User: The target is a PemK-like, MazF-like toxin from Bacteroidia: MYTPGNILYFTPFYFPDGGKVKNKYFIVLATSPENTLIATLPTSKDHIPAQIEKSHGCIDLPDINFNCYYFEAQKPITDEGRGFPLETYIYGPQVALFDKCKFKNLYSVQEIDYEIVGKLLEPEFVAIINCIKNSRTVKRKIRRALGATFKG

The starting nanobody is: QVQLQESGGGLVQAGGSLRLSCAASGHTSRIFVMGWFRQAPGKEREFVGAISASGGSTSYADSVKDRFTISRDNAKNTVYLEMNNLKPEDTAVYYCAASHDLLGFASKPSFYNYWGQGTQVTVSS

This is the structural model for those sequences.
């Protein structure tokens, strides 16, 4: 479940007693021995400044406190040769920490509570990590954890 | 377990405009992408465009770029295709499609799990 580079999809699709919950997908970036999961939530929403020409990969603009990893539509990024169907974005501020024990308790059964929908190719994963780990838009605790895990 | 129903097709003169609607019902919470395809008589089904479930991203076939716009009303689970400056070659049955797959090629029919019955658009000269 928590292998770095895995693309996870969570379907807590429950009618109607507890309200409607949203399906979410995550890219696993790292885990730590201290029960921490670091992941990011891709979005289809484009917040890249209009004057910037988009190119697949890292767009880091520290002078305006902006960081994004941009995925071109339908570019192969997984080990099965698949990509996101439409333009997709990871923003530095959207990288988050999760309690791994709470996550395991909520999503304990593969193919029921969660799915592994793909795994990033290593060059793509390394590019994402390098884009995120040095960005001031990413919370300090997360930057420190990624720097310790992925030295270089 | 997703049903798609197109509406809004009809006869329109060249240069005119038309808006198609696609209402989705059933288990729609896992739909990531909705698309529009069209099929003219004797031709293969052709990609027109697609939109993300949130409405944040769109893609269009080159032949309709700048003339067609896809939008989404999430409250109604409805996707729209605004067709402007219509041409006789736009005459086709237009199909709404939906995919619950996170990864794949939005321009390919095999990416889509659910299809509507289609609505006829006829553009006269």
């Amino acid at each position: 479940m928590y292998t770095p580079g895995n693309i996870l999809y969570f379907t807590p699709f429950y009618f109607p007693d507890g309200g409607k919950v949203k399906n979410k997908y995550f890219i696993v970036l790292a885990t730590s021995p201290e029960n921490t999961l670091i992941a990011t939530l891709p979005t289809s929403k484009d917040h890249i400044p209009a004057q910037i020409e988009k190119s697949h990969g890292c767009i880091d603009l520290p002078d305006i406190n902006f960081n994004c990893y941009y995925f071109e539509a339908q570019k192969p990024i997984t080990d099965e040769g698949r990509g996101f169907p439409l333009e997709t974005y990871i923003y530095g501020p959207q990288v988050a920490l999760f309690d791994k024990c709470k996550f395991k308790n909520l999503y304990s059964v593969q193919e029921i509570d969660y799915e592994i929908v793909g795994k990033l190719l290593e060059p793509e994963f390394v590019a994402i990590i390098n884009c995120i780990k040095n960005s001031r838009t990413v919370k300090r605790k997360i930057r420190r954890a990624l720097g310790a895990t992925f030295k270089g | 377990q997703v049903q798609l129903q197109e509406s809004g097709g009809g006869l329109v003169q060249a240069g005119g405009s038309l808006r198609l609607s696609c209402a989705a019902s059933g288990h729609t919470s896992r739909i990531f992408v909705m698309g529009w395809f069209r099929q003219a008589p004797g031709k293969e089904r052709e990609f027109v465009g697609a939109i993300s479930a949130s409405g944040g991203s769109t893609s269009y076939a080159d032949s309709v770029k700048d003339r067609f716009t896809i939008s989404r009303d999430n409250a109604k689970n409805t996707v729209y295709l605004e067709m402007n400056n219509l041409k006789p070659e736009d005459t086709a049955v237009y199909y709404c499609a939906a995919s619950h797959d996170l990864l794949g090629f939005a321009s390919k029919p095999s990416f889509y799990n659910y299809w509507g019955q289609g609505t006829q658009v006829t553009v006269s000269s």

Where does it sit?

Model: On target strands carrying Tyr9, Tyr25, Glu115 and Val117, and on loops including Ser44, Gln74 and Arg82 to Glu87. Numbering is sequential along each chain, without an antibody scheme. All structures and substitution effects here come from prediction, not measurement. Each candidate is compared with the reference, the best design so far.

User: What happens with phenylalanine in place of the binder's Thr58 and Ser107, tryptophan in place of Leu103 and glutamine in place of Gly104?

Model: The candidate comes out far behind in the prediction, with no reliable placement. In the reference, Leu103 rests against target Arg82, Gly83 and Phe84, Gly104 hydrogen-bonds backbone to backbone with target Gly83, and Ser107 bonds to target Gln74. Larger side chains may crowd this CDR3 region.

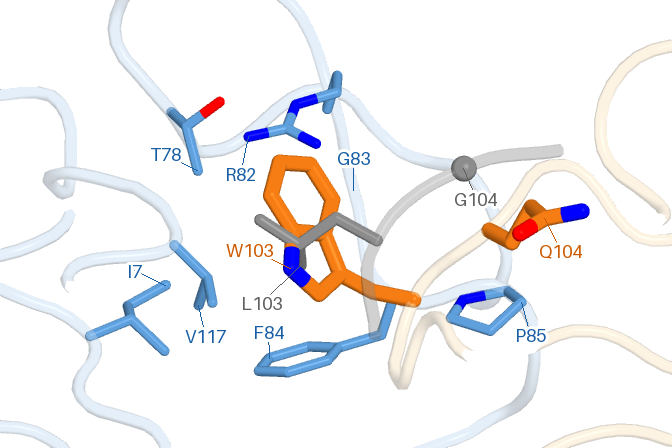
Tryptophan 103 and glutamine 104 overlaid on the earlier pose near target Gly83 and Phe84, with old side chains gray, new ones orange and target residues blue. In every panel, a dashed line is a polar contact in that particular model; the text counts only contacts that most of the models share.

User: Methionine in place of Ser29, and isoleucine in place of Leu102?

Model: These are predicted to weaken binding. Position 29 loses its backbone hydrogen bond to target Asn23. Ile102 keeps target Tyr25 but trades Phe84 for Tyr9 and Val117, while binder Arg30 loses its salt bridge to target Glu115. Lost CDR1 contacts may outweigh the new packing.

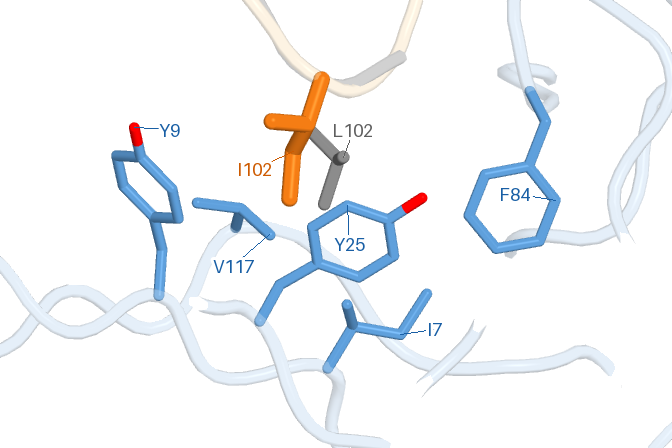
Isoleucine in place of Leu102, near target Tyr9, Tyr25 and Val117.

User: Asparagine in place of Ser57, with tryptophan in place of Leu103?

Model: The pair falls far behind in the prediction, and its pose is uncertain. The reference's Ser57, in CDR2, bonds to the target backbone at Ser44 and Glu87. Tryptophan 103 is again suspect, though never tested alone.

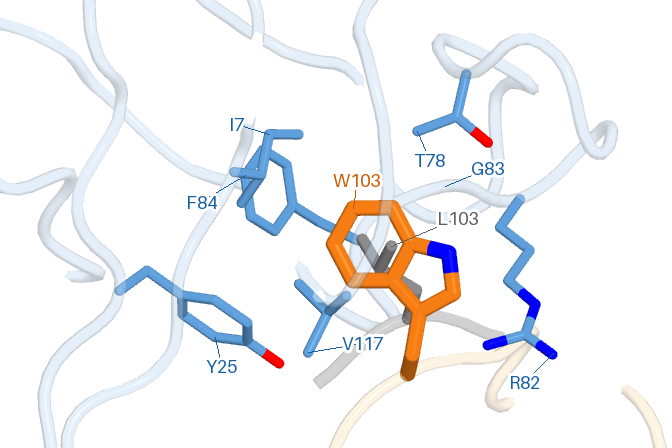
Tryptophan in place of Leu103, near target Arg82, Gly83 and Phe84.

User: Leucine in place of Ser57, and arginine in place of Gly104?

Model: Predicted binding weakens greatly, with no dependable pose. Leucine lacks serine's hydrogen-bonding hydroxyl, and arginine may not fit where glycine closely approaches target Gly83.

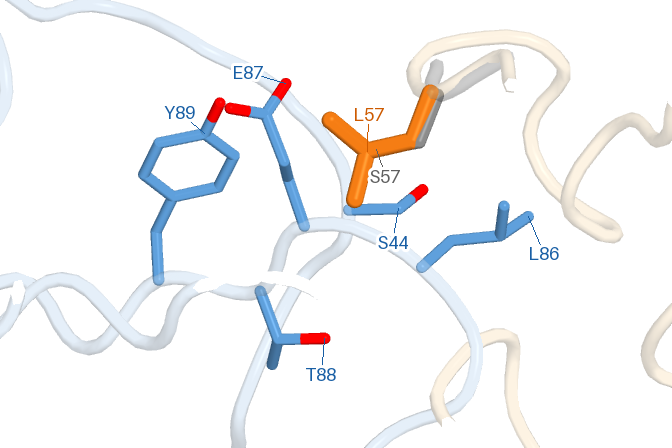
Leucine 57 overlaid on the earlier pose, near target Ser44, Leu86 and Glu87.

User: Phenylalanine in place of Ser29, and lysine in place of Leu102?

Model: This candidate comes out behind in the prediction. Lys102 packs against target Tyr9, Tyr25 and Val117, bonds through its backbone to Tyr25 and forms a salt bridge with Glu115. However, binder Arg30 loses that same bridge, Phe32 leaves target Tyr9, and position 29 lets go of target Asn23.

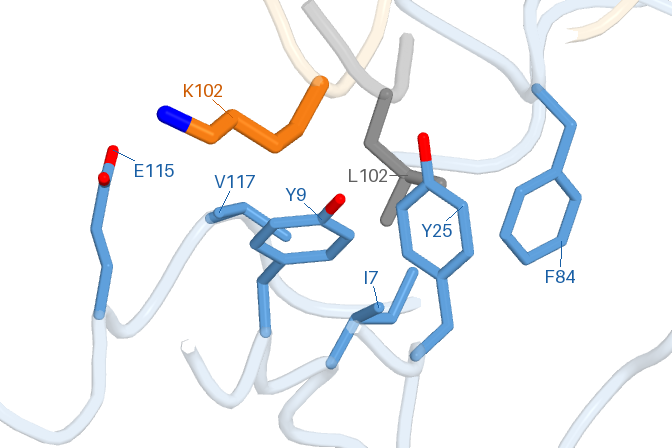
Lysine in place of Leu102, near target Tyr25, Glu115 and Val117.

User: Aspartate in place of Phe32, and serine in place of Gly56?

Model: Binding is predicted to weaken. Asp32 replaces aromatic packing against target Tyr9 and Tyr25 with a hydrogen bond to Tyr25. Ser56 gains bonds to target Ser44, but binder Ser52 and Ser57 lose theirs, so that gain may be only an exchange.

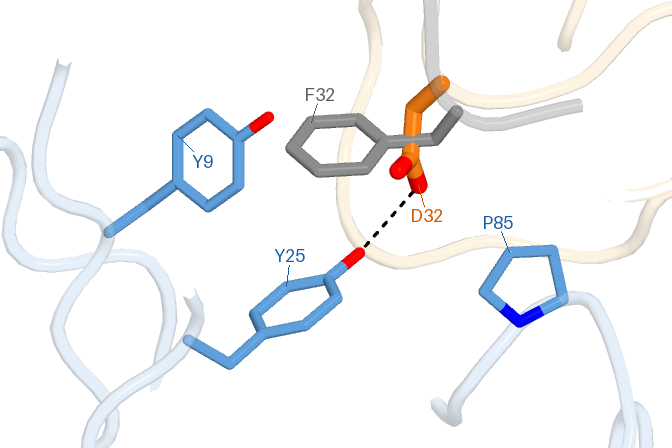
Aspartate in place of Phe32, near target Tyr9 and Tyr25.

User: Isoleucine in place of Val33, with lysine in place of Leu102?

Model: This one comes out ahead in the prediction and becomes the reference. Like valine, Ile33 touches target Pro85 and Leu86. Lys102 again takes over the bridge to target Glu115, its hydrocarbon stem lying against Tyr9 and Val117, and binder Phe105 gains target Lys75, Pro76 and Arg82. Lysine seems suited to this mix of nonpolar surface and negative charge, but its earlier result suggests the accompanying substitution matters.

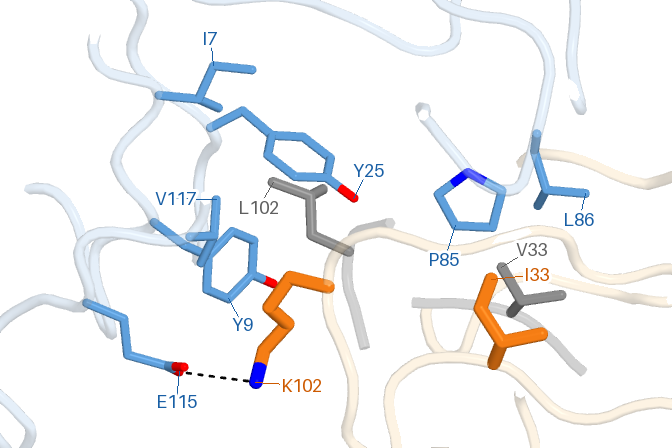
Lysine 102 and isoleucine 33, near target Tyr9, Glu115, Pro85 and Leu86.

User: Methionine in place of Ile51, arginine in place of Ser57, valine in place of Thr58 and glutamine in place of Phe111?

Model: The prediction puts it far behind, without a trustworthy pose. The reference's Ser57 and Phe111 cover target Leu86 and Pro85, while Ile51 and Thr58 only graze Leu86. Charged or polar replacements may suit that nonpolar patch poorly.

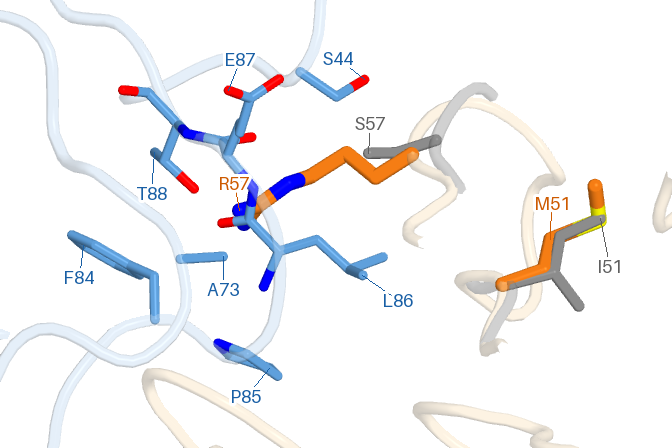
Arginine 57 and methionine 51 overlaid on the earlier pose, near target Leu86 and Glu87.

User: Glycine in place of Phe32, phenylalanine in place of Ile51, tryptophan in place of Gly56 and tyrosine in place of Phe105?

Model: They are predicted to weaken binding substantially. Gly32 gives up the packing against target Tyr9 and Tyr25, and the rings at 51 and 56 add little contact. Tyr105 keeps target Gln74 and bonds to Gly81's backbone, but leaves Lys75, Pro76 and Arg82. Lost packing plausibly contributes.

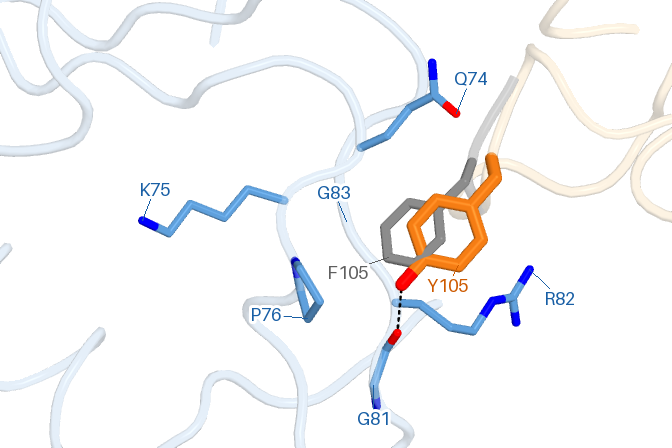
Tyrosine in place of Phe105, near target Gln74 and Gly81.

User: Methionine in place of Gly104, and valine in place of Ser107?

Model: The candidate lands far behind in the prediction, its placement unresolved. Valine cannot reproduce serine's hydrogen bond to target Gln74, and methionine again adds bulk beside target Gly83.

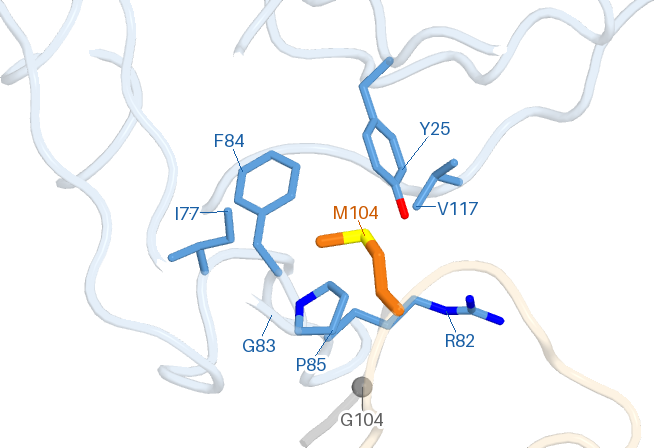
Methionine in place of Gly104, near target Gly83 and Phe84.

User: Methionine in place of Ser52, and asparagine in place of Leu103?

Model: Predicted binding is much weaker, and no pose is convincing. The reference's Ser52 merely brushes target Leu86, whereas Leu103 lies against target Arg82, Gly83, Phe84 and Val117. Polar asparagine probably fills that space poorly.

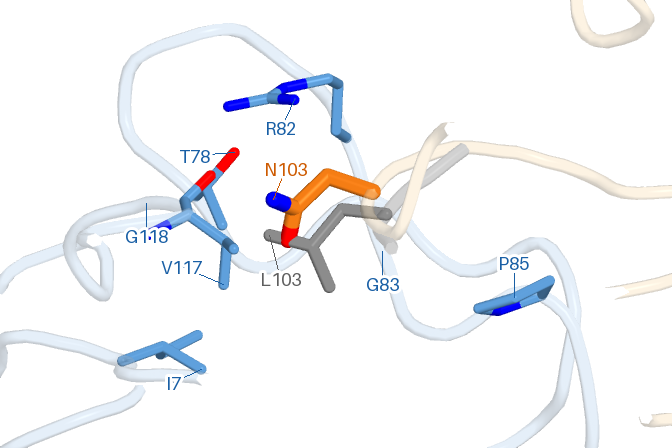
Asparagine 103 overlaid on the earlier pose, near target Gly83 and Val117.

User: Asparagine in place of Phe32, and glutamine in place of Ser59?

Model: These are predicted to strengthen binding, giving a new reference. Asn32 trades ring packing for a hydrogen bond to target Tyr25, Gln59 skims target Ala73, Leu86 and Glu87, and binder Ala106 gains a backbone bond to target Pro85. Aspartate also bonded to Tyr25, so a neutral side chain may be preferable, though the accompanying changes differ.

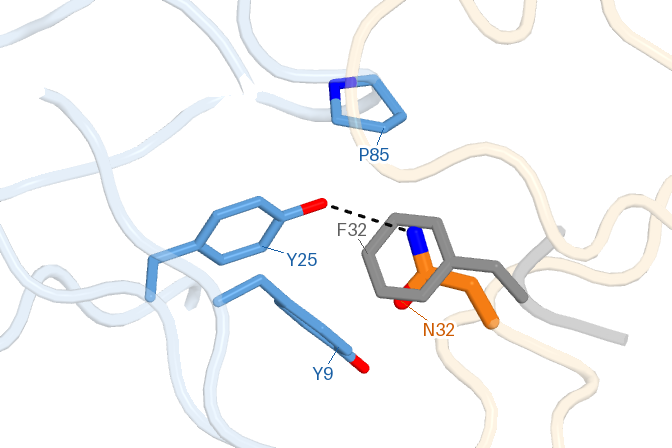
Asparagine in place of Phe32, near target Tyr9 and Tyr25.

User: Tryptophan in place of Gly56, with tyrosine in place of Phe105?

Model: The pair comes out behind in the prediction. Trp56 gains packing against target Ser44 and Lys45. Tyr105 again bonds to target Gly81 and keeps Gln74, but sheds phenylalanine's other contacts. Either substitution could be responsible.

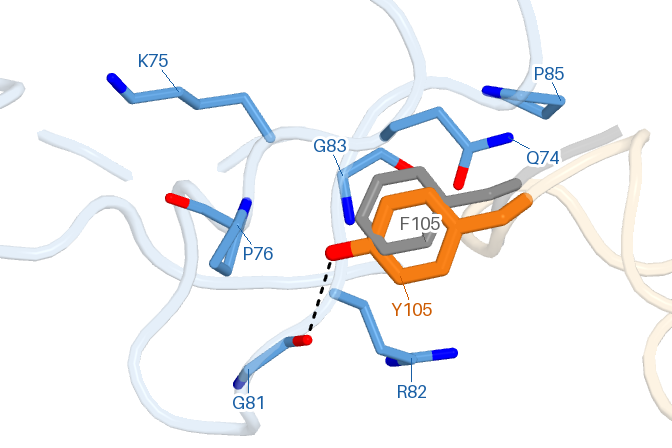
Tyrosine in place of Phe105, near target Gln74, Pro76 and Gly81.

User: Glutamate in place of Ser29, lysine in place of Ile33, arginine in place of Lys102 and leucine in place of Phe105?

Model: Binding is predicted to weaken sharply, and the pose is unreliable. Lys33 would bring charge to target Pro85 and Leu86, and arginine may not match lysine's fit by target Glu115, but the cause cannot be isolated.

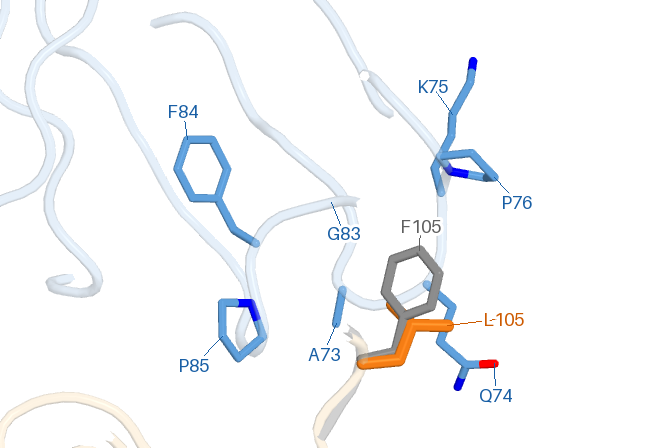
Leucine 105 overlaid on the earlier pose, near target Gln74 and Pro76.

User: Aspartate in place of Lys102, and glutamate in place of Leu103?

Model: This trails far behind in the prediction, with no credible placement. Aspartate would likely repel lysine's partner, target Glu115, while glutamate would put charge where leucine meets target Phe84 and Val117.

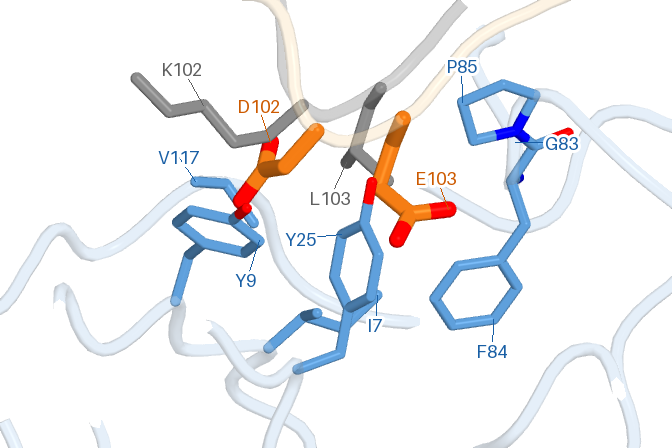
Aspartate 102 and glutamate 103 overlaid on the earlier pose, near target Tyr25, Phe84 and Val117.

User: Valine in place of Ile33, serine in place of Ala53, aspartate in place of Phe105 and threonine in place of Ser107?

Model: The candidate comes out ahead in the prediction and becomes the reference. Val33 keeps target Pro85 but not Leu86, Ser53 has no consistent contact, and Thr107, like serine, grazes target Gln74. Asp105 retains only Gln74, so phenylalanine's broad packing appears dispensable. Binder Ser29 regains target Asn23, and Arg30 reaches target Thr11 and Ile112. The contacts do not clearly explain the gain.

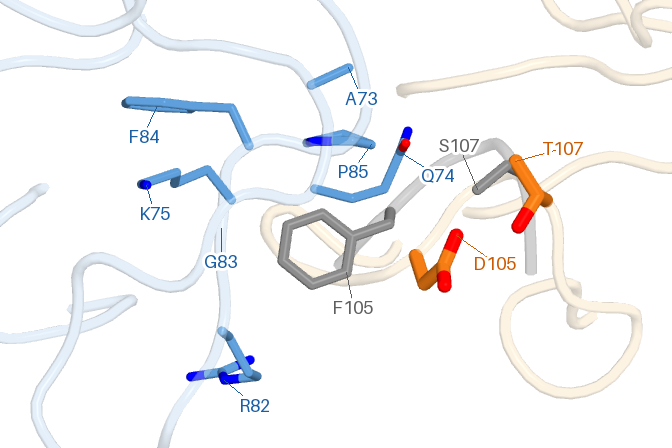
Aspartate 105 and threonine 107, near target Gln74 and Pro85.

User: Which design is best overall?

Model: That last candidate, which comes out far ahead of the start in the prediction, with a confidently modelled interface. It carries Asn32, Ser53, Gln59, Lys102, Asp105 and Thr107: QVQLQESGGGLVQAGGSLRLSCAASGHTSRINVMGWFRQAPGKEREFVGAISSSGGSTQYADSVKDRFTISRDNAKNTVYLEMNNLKPEDTAVYYCAASHDKLGDATKPSFYNYWGQGTQVTVSS

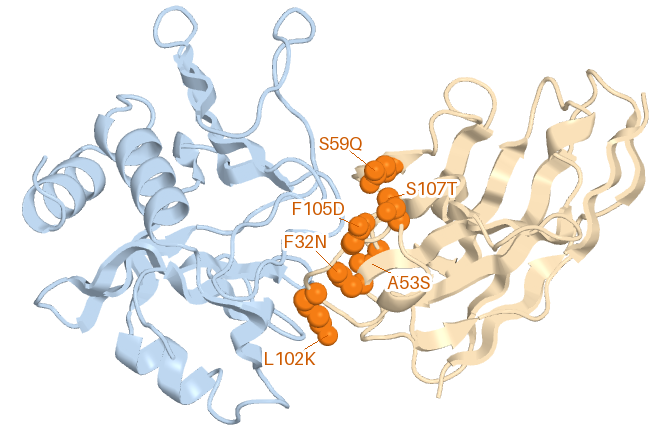
The whole final complex, target pale blue and binder pale orange, with side chains that differ from the start as orange spheres.

User: What does this target want from a binder?

Model: The predictions favor a CDR3 with lysine at 102, spanning target Tyr9, Tyr25 and Val117 to reach Glu115, leucine at 103 against target Phe84, and glycine at 104 bonding to target Gly83. Nonpolar Val33, Ala106 and Phe111 cover target Pro85. Around these, they favor polar groups: Asn32 for target Tyr25, Ser54 and Ser57 for target Ser44 and Glu87, Gln59 for target Gln74, and Ser29 and Arg30 for target Asn23 and Thr11.

Candidates replacing Ser29, Gly56, Ser57, Leu103 or Gly104 all fall behind, as do those with tyrosine at 105, lysine at 33 or aspartate at 102. Since substitutions always come in groups, these are patterns to avoid rather than proven individual effects.